# Side-chain swaps in a minibinder against calponin

The calponin surface covered by this binder is largely helical, with exposed aromatic and aliphatic side chains bordered by polar and charged groups and by stretches of loop. The binder is a 75-residue miniprotein with four helices.

Target sequence: MAPRNKEQEQEVLNWIFAVLGEKVPAGQYEDILKDGIVLCKLINKLAPGSVKKIQERGTNFQLMENIQRFQAAVKKYGVPEEEIFQTADLFERRNIPQVTLSLYALGRITQKHPEFTGPSLGPKMAEKNEREFTEEQLRAHEGHLNLQMGYNKGASQSGHGGFGNTRHM

Starting binder sequence: QLDWNGIDVESFIKDMSKYLSKEYLRLIRDFLKELVNKGNLTEEDFRKYLKRSYNREMEVMVFYFFVDFLEEQQQ

Modelled complex:
């Protein structure tokens, strides 16, 4: 697991809240993001209508649904599934660096969306972006299936089983 | 402060049935009943069961569904 980078975390927060048109709130980076509300608002600014229902209050499970809806929306927006953090990476702080990498990946992908005219995050993309395949990105809607999925035994207890979530390193 | 051994296992299973297959429901029901009947269920034991039975995403979701259910039950 990579070490946390506080400068990157602050840069990401600054970007998110600039997109939202809001001040960065007080608090720890992961606490600000934990309930998935800010993240869902972010993707709705980047691609309006991406998350139809944001749970502003609720149980832990309902707040984790915000995170899952964010994950599905950024996948549809064009972030490769392998670059999208898993819910536990954020909600249980198991891999906060991965959350940050996912948000930089999201910032990179905004450059492929000319309808988005807000502030940018990360380095400008080079001309070789033309080789990306949109079909893989669209196929990734399976992320919604993890709430409906059943397991047959504990054979899938490794972190490698696919719920439509990414293969994180 | 939650009383883990006070969980109404059958009601939890009913609520969880929207999210797990019948086989997974049977397995977690058996696990919970075995430990609860003896007063032996702990958070640590439940986490270990979930980690060996589910991938990372599902273990977290089932864990917090249980915690949310238990909090509601013991309100």
């Amino acid at each position: 697991m990579a070490p946390r980078n506080k400068e990157q975390e602050q840069e990401v927060l600054n970007w998110i809240f600039a997109v939202l048109g809001e001040k960065v709130p007080a608090g720890q980076y992961e606490d600000i993001l934990k309930d998935g509300i800010v993240l869902c608002k972010l993707i709705n600014k980047l691609a309006p209508g991406s998350v139809k229902k944001i749970q502003e209050r609720g149980t832990n499970f309902q707040l984790m649904e915000n995170i899952q809806r964010f994950q599905a929306a950024v996948k549809k927006y064009g972030v490769p599934e392998e670059e999208i953090f898993q819910t536990a990476d954020l909600f249980e702080r198991r891999n906060i660096p991965q959350v940050t990498l996912s948000l930089y990946a999201l910032g990179r992908i905004t450059q492929k969306h000319p309808e988005f005219t807000g502030p940018s995050l990360g380095p400008k993309m080079a001309e070789k972006n033309e080789r990306e395949f949109t079909e893989e990105q669209l196929r990734a809607h399976e992320g919604h299936l993890n709430l409906q999925m059943g397991y047959n035994k504990g054979a899938s207890q490794s972190g490698h089983g696919g719920f439509g979530n990414t293969r994180h390193m | 402060q939650l009383d883990w051994n006070g969980i109404d296992v059958e009601s939890f299973i009913k609520d969880m049935s929207k999210y797990l297959s019948k086989e997974y429901l049977r397995l977690i029901r058996d696990f919970l009943k075995e430990l609860v009947n003896k007063g032996n269920l702990t958070e640590e034991d439940f986490r270990k069961y979930l980690k060996r039975s589910y991938n990372r995403e599902m273990e977290v979701m089932v864990f917090y569904f249980f915690v949310d259910f238990l909090e509601e039950q013991q309100q």

All structures and changes in binding described here are computed predictions, with no laboratory measurement behind them. Each mutant is built on and compared with the current lead, initially the starting design. Swapped residues always belong to the binder.

## 1. Met16 to Phe

Met16, in helix 1, has no persistent contact with calponin. Swapping it for Phe leaves predicted binding about the same, and the swap is not kept. The new ring grazes target Phe61, and the binder shifts so that its Glu57 gains contacts with target Gln71 and Gln86, to no evident benefit.

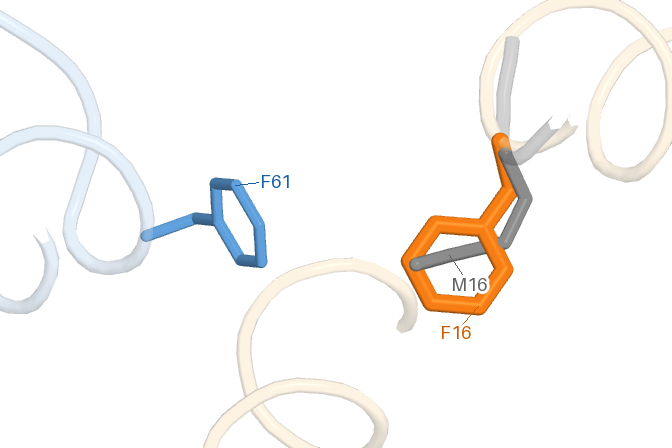
Met16 to Phe near target Phe61, with the old binder overlaid on the new pose (old side chain gray, new one orange, target residues blue). Throughout, dashed lines are the polar contacts of just the one model drawn; a bond that most other predictions lack is treated as absent in the text.

## 2. Arg47 to Asn, Arg52 to Lys, Tyr64 to Phe

In helix 3, Arg47 forms a salt bridge with target Glu92, and Arg52 makes a backbone hydrogen bond with target Gln157. Tyr64, in helix 4, lies against target Asn60, Met64, Phe91 and Glu92, hydrogen-bonding to the last.

The mutant is predicted to diminish binding and cannot be placed reliably on calponin. Losing the polar links to target Glu92 is a plausible cause, although the swaps are not separated.

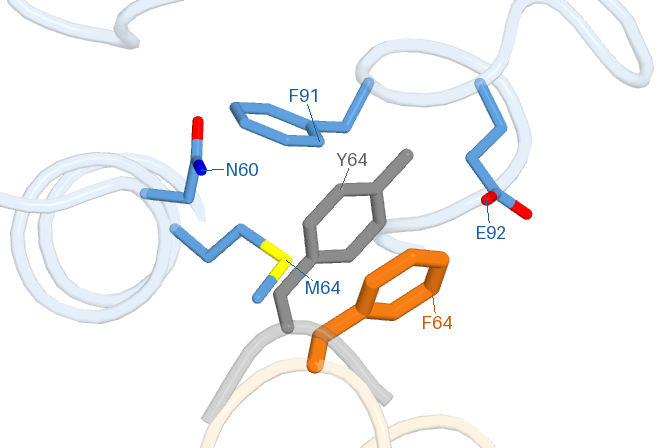
Tyr64 to Phe, overlaid on the earlier pose, among target Asn60, Met64, Phe91 and Glu92.

## 3. Lys18 to Asn, Leu27 to Ile, Tyr54 to Gln

Lys18 in helix 1 and Leu27 in helix 2 make no lasting target contact, while Tyr54, in the loop before helix 4, brushes target Tyr151. Together the swaps diminish predicted binding and leave the pose uncertain. Such sparse contacts do not explain the loss.

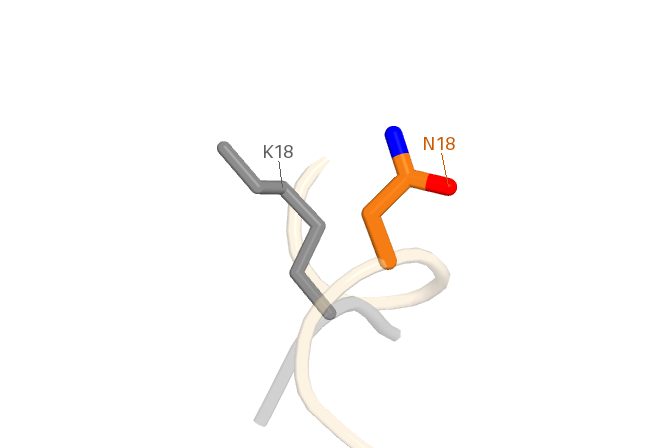
Lys18 to Asn, overlaid on the earlier pose, with no target residue near enough to draw.

## 4. Lys18 to Ala, Tyr24 to Met, Arg47 to Gln

Tyr24, in helix 2, rests against target Tyr151, Arg47 pairs with target Glu92, and Lys18 has no regular partner. This combination is expected to diminish binding, and no dependable pose emerges. Removal of the aromatic contact, the salt bridge or both may be responsible.

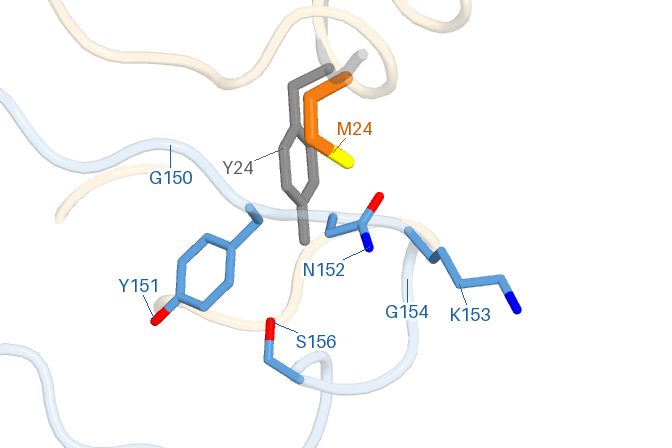
Tyr24 to Met, overlaid on the earlier pose, beside target Tyr151 and its neighbors.

## 5. Arg47 to Glu

This swap reverses the charge of a residue that pairs with target Glu92 but also sits near the positive target Arg94. It is predicted to diminish binding, with no well-defined pose. Attraction to target Glu92 seems to outweigh repulsion from target Arg94, consistent with the mutants containing Asn47 and Gln47.

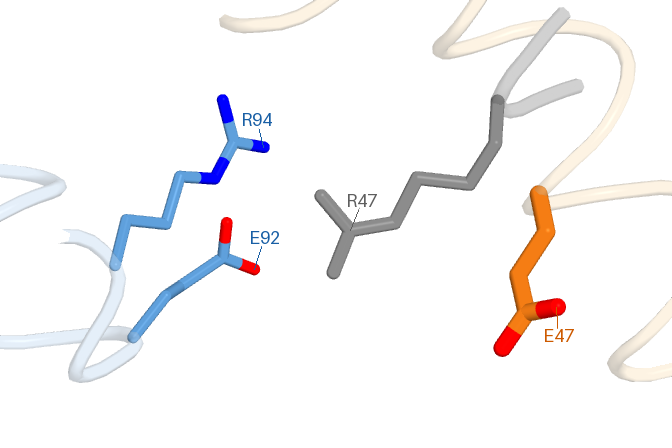
Arg47 to Glu, overlaid on the earlier pose, with target Glu92 and Arg94.

## 6. Tyr24 to Phe, Met61 to Gln

Tyr24 contacts target Tyr151, and Met61, in helix 4, nestles against target Phe61 and Gln68. Modelled binding diminishes with the two swaps, and the binder's placement becomes unclear. Since Phe retains the ring, the polar Gln at a hydrophobic contact is the likelier cause, though it is not tested alone.

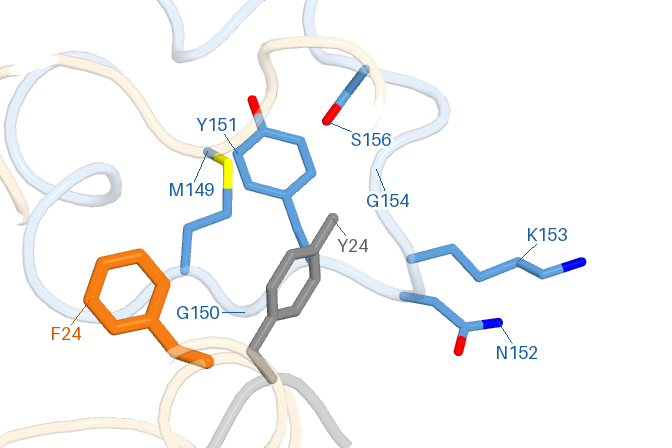
Tyr24 to Phe, overlaid on the earlier pose, near target Gly150, Tyr151 and Asn152.

## 7. Glu59 to Gln

Glu59, in helix 4, forms a salt bridge with target Arg94 while lying close to the negative target Glu92. Neutralizing it is predicted to diminish binding and yields no trustworthy pose. Gln is nearly the same size, so the charge is probably what matters in this lead.

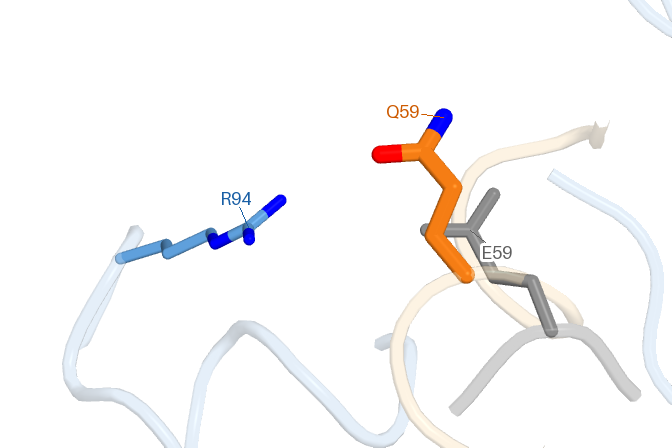
Glu59 to Gln beside target Arg94.

## 8. Tyr54 to Ile, Glu59 to Asp, Phe65 to Trp

Tyr54 lightly touches target Tyr151, Glu59 pairs with target Arg94, and Phe65, in helix 4, leans on target Phe61. The three swaps diminish computed binding, leaving the pose unresolved. Asp may be too short for the salt bridge, or Trp too bulky, but their effects cannot be told apart.

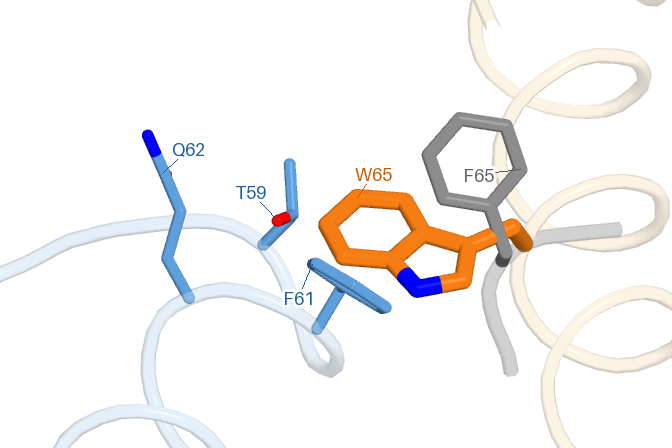
Phe65 to Trp, overlaid on the earlier pose, with target Thr59, Phe61 and Gln62.

## 9. Ser21 to Lys

Ser21 lies in the loop between helices 1 and 2, without a stable target contact. Lys here is predicted to boost binding, and this mutant becomes the current lead. The binder shifts, yet Lys21 finds no steady partner either, so the contacts leave the gain unexplained.

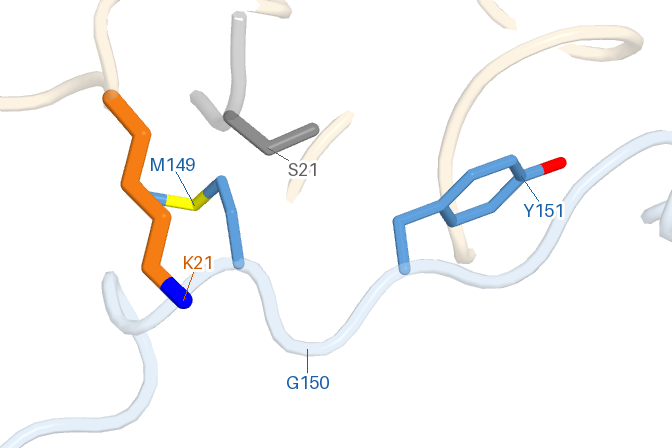
Ser21 to Lys near target Met149, Gly150 and Tyr151.

## 10. Lys21 to Ser, Tyr54 to Phe

In the current lead, Tyr54 sits against target Tyr151 and Lys21 has no fixed partner. Restoring Ser21 while removing the Tyr54 hydroxyl leaves predicted binding essentially unchanged, and the lead stands. The pose moves, and neither new residue keeps a target contact, suggesting that the Tyr54 contact is dispensable here.

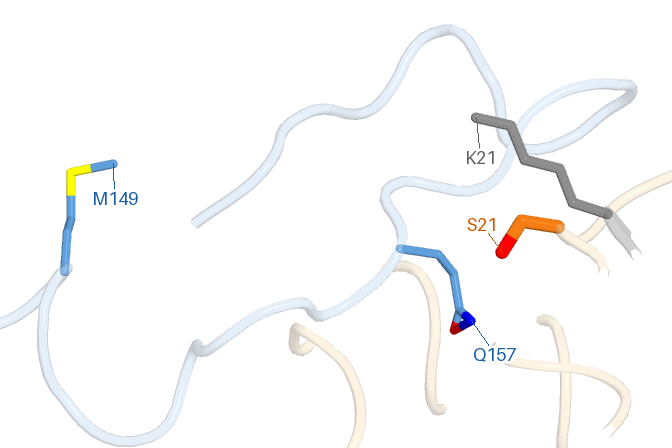
Lys21 to Ser with target Met149 and Gln157.

## 11. Lys21 to Ser, Tyr54 to Lys, Glu59 to Arg

The same reversion at position 21 now accompanies positive charges in place of Tyr54, which touches target Tyr151, and Glu59, which pairs with target Arg94. Binding is predicted to diminish sharply, and no reliable pose is found. Repulsion between binder Arg59 and target Arg94 likely contributes, in line with mutant 7.

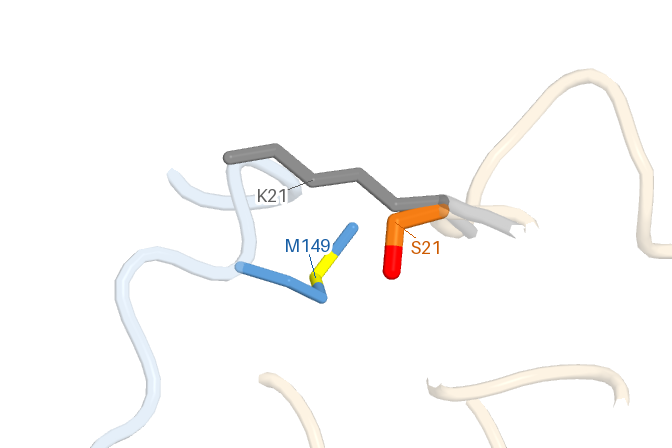
Lys21 to Ser, overlaid on the earlier pose, near target Met149.

## 12. Leu20 to Ile, Lys51 to Ser, Tyr64 to Phe

Loop residue Leu20 has no consistent contact, and Lys51, in helix 3, is near the like-charged target Arg94. Tyr64 covers the patch around target Met64 and Phe91 and hydrogen-bonds to target Glu92.

These swaps are predicted to diminish binding, with the pose in doubt. Tyr64 to Phe also occurs in mutant 2, which hints that the hydroxyl is useful, but neither mutant isolates it.

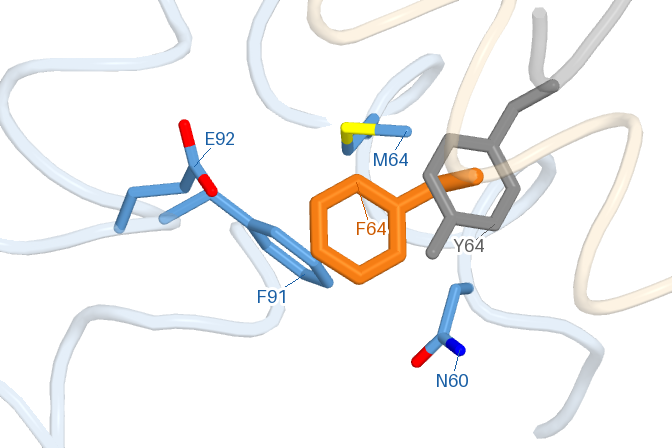
Tyr64 to Phe with target Asn60, Met64, Phe91 and Glu92.

## 13. Leu27 to Met, Val60 to Thr

Val60, in helix 4, fits against target Met64, Ala88 and Glu92, whereas Leu27 has no settled contact. The pair makes little difference to predicted binding and is not carried forward. In the shifted pose, Thr60 touches only target Ala88 and Met27 remains unengaged, so some packing here appears expendable.

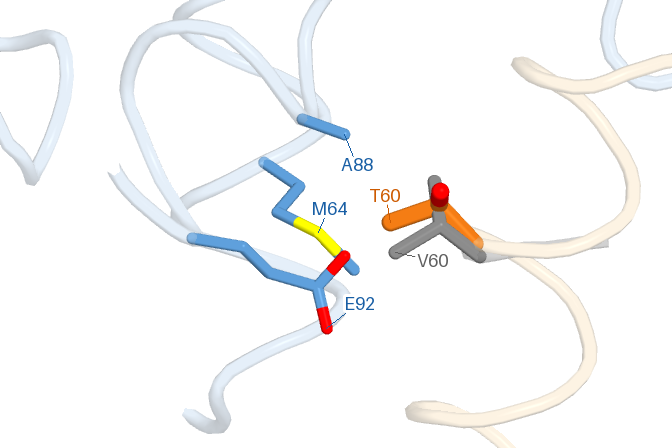
Val60 to Thr with target Met64, Ala88 and Glu92, the old binder overlaid on the new pose.

## 14. Val60 to Thr

Here Val60 alone is swapped at its site against target Met64, Ala88 and Glu92. Computed binding stays about level, and the current lead is retained. The pose adjusts, with Thr60 contacting target Met64 and Ala88. Thr resembles Val in shape, which probably explains the tolerance.

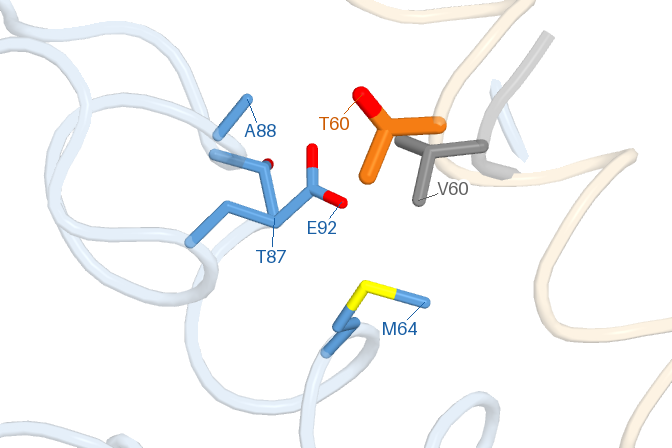
Val60 to Thr among target Met64, Thr87, Ala88 and Glu92.

## 15. Tyr54 to Phe, Met58 to Ala, Val60 to Thr

Tyr54 touches target Tyr151, and Val60 touches target Met64, Ala88 and Glu92. Met58, in helix 4, has no sustained contact in this lead. The mutant is predicted to boost binding greatly, and all three swaps pass into the current lead.

Thr60 sits on target Met64 and Ala88, while Phe54 and Ala58 hold no steady contacts. As the binder moves, its Glu57 gains a hydrogen bond to target Gln71. Its Arg56 leaves the vicinity of target Arg94, and its Glu59 loses the salt bridge to that residue. Earlier mutants containing Phe54 or Thr60 are neutral, so the smaller Ala58 may allow better seating, but only the combination can be credited.

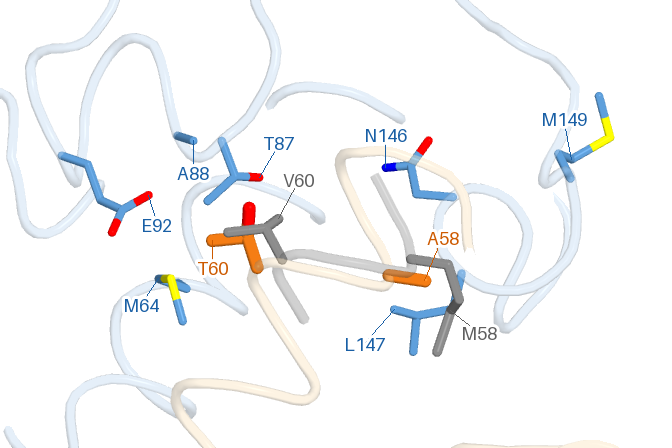
Val60 to Thr and Met58 to Ala, with target residues including Met64, Ala88, Glu92 and Leu147.

## 16. Lys51 to Arg, Thr60 to Ser

Lys51 now lacks a regular target contact, and Thr60 rests on target Met64 and Ala88. The two swaps boost predicted binding, making this mutant the current lead.

Ser60 hydrogen-bonds to target Glu92, while Arg51 stays unpaired. In the new pose, binder Tyr19 meets target Leu147 and makes a backbone hydrogen bond with target Gln148, which binder Leu20 also touches. Binder Arg56 stops packing against target Gln86, and the bond to target Gln71 is lost. Ser60 is the more plausible contributor, although the swaps are only tested together.

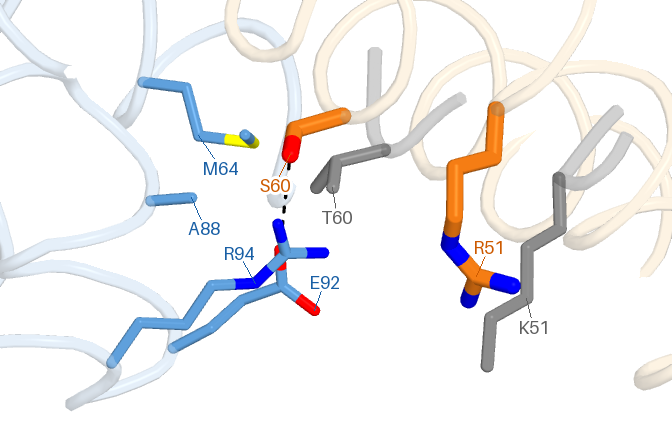
Thr60 to Ser and Lys51 to Arg with target Met64, Ala88, Glu92 and Arg94.

## 17. Asn55 to Ser, Phe65 to Tyr

Loop residue Asn55 lies against target Gly150, their backbones joined by a hydrogen bond, and Phe65 contacts target Phe61. The swaps are predicted to diminish binding substantially.

Tyr65 still meets target Phe61, but Ser55 only skims target Gly150 and Asn152. The pose shifts, binder Tyr19 loses its bond to target Gln148, and binder Leu20 leaves target Leu147 and Gln148. Either swap could be dislodging the binder from this segment.

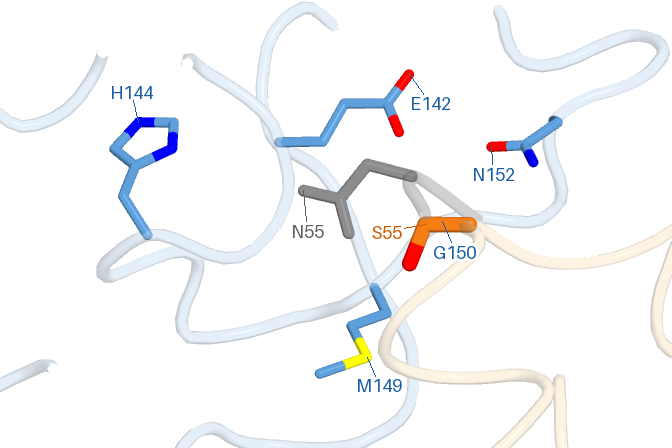
Asn55 to Ser near target Met149, Gly150 and Asn152.

## 18. Tyr19 to Gln, Phe54 to Leu

Tyr19, in helix 1, spans target Phe61 and Leu147 and has a backbone hydrogen bond with target Gln148. In this lead, Phe54 contacts target Tyr151 and has a backbone hydrogen bond with target Asn152. Replacing both rings strongly diminishes predicted binding.

The binder shifts, Gln19 retains only target Phe61, and Leu54 disengages. Binder Leu20 and Lys21 also lose their hold on the target's Leu147–Gln148 stretch. One or both rings probably help to secure this side of the interface.

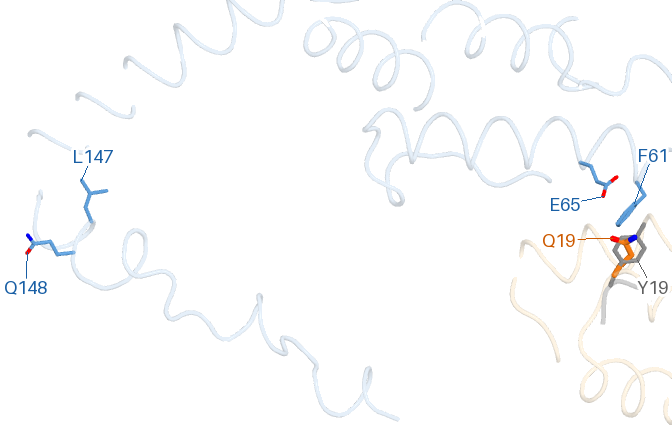
Tyr19 to Gln with target Phe61, Glu65, Leu147 and Gln148.

## What calponin wants from a binder

The best design overall is mutant 16, which has a confidently modelled interface and is predicted to bind far better than the start. It carries Ser21 to Lys, Lys51 to Arg, Tyr54 to Phe, Met58 to Ala and Val60 to Ser.

Final binder sequence: QLDWNGIDVESFIKDMSKYLKKEYLRLIRDFLKELVNKGNLTEEDFRKYLRRSFNREAESMVFYFFVDFLEEQQQ

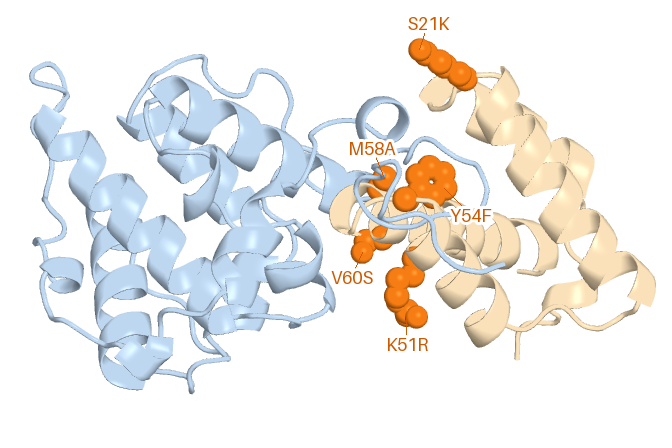
The final complex, with calponin pale blue, the binder pale orange and side chains that differ from the start as orange spheres.

The predictions favor an interface centered on binder helix 4, with hydrophobic Met61 and aromatic Tyr64 and Phe65 covering target Phe61, Met64 and Phe91. Around them, complementary charges pair binder Arg47, Arg56 and Glu59 with target Glu92, Asp89 and Arg94, respectively. Binder Glu57 and Asp68 add hydrogen bonds, though they and Arg56 are never varied.

Small side chains are favored at binder positions 58 and 60, at least in the combinations tried. In the best design, Ala58 fits against target Leu147 and Gly150, and Ser60 bonds to target Glu92. The target stretch from Leu147 to Asn152 is further held by the binder's aromatic Tyr19, Tyr24 and Phe54, its Leu20 and Lys21, and the backbone around its Asn55.

The predictions most directly disfavor reversing the charge of binder Arg47 or neutralizing binder Glu59, although mutant 15 improves without the latter's salt bridge. On the weaker evidence of combined swaps, they also disfavor replacing the binder's rings at 19, 24 and 54 with nonaromatic side chains, shortening Asn55, making Met61 polar, removing the Tyr64 hydroxyl or enlarging Phe65.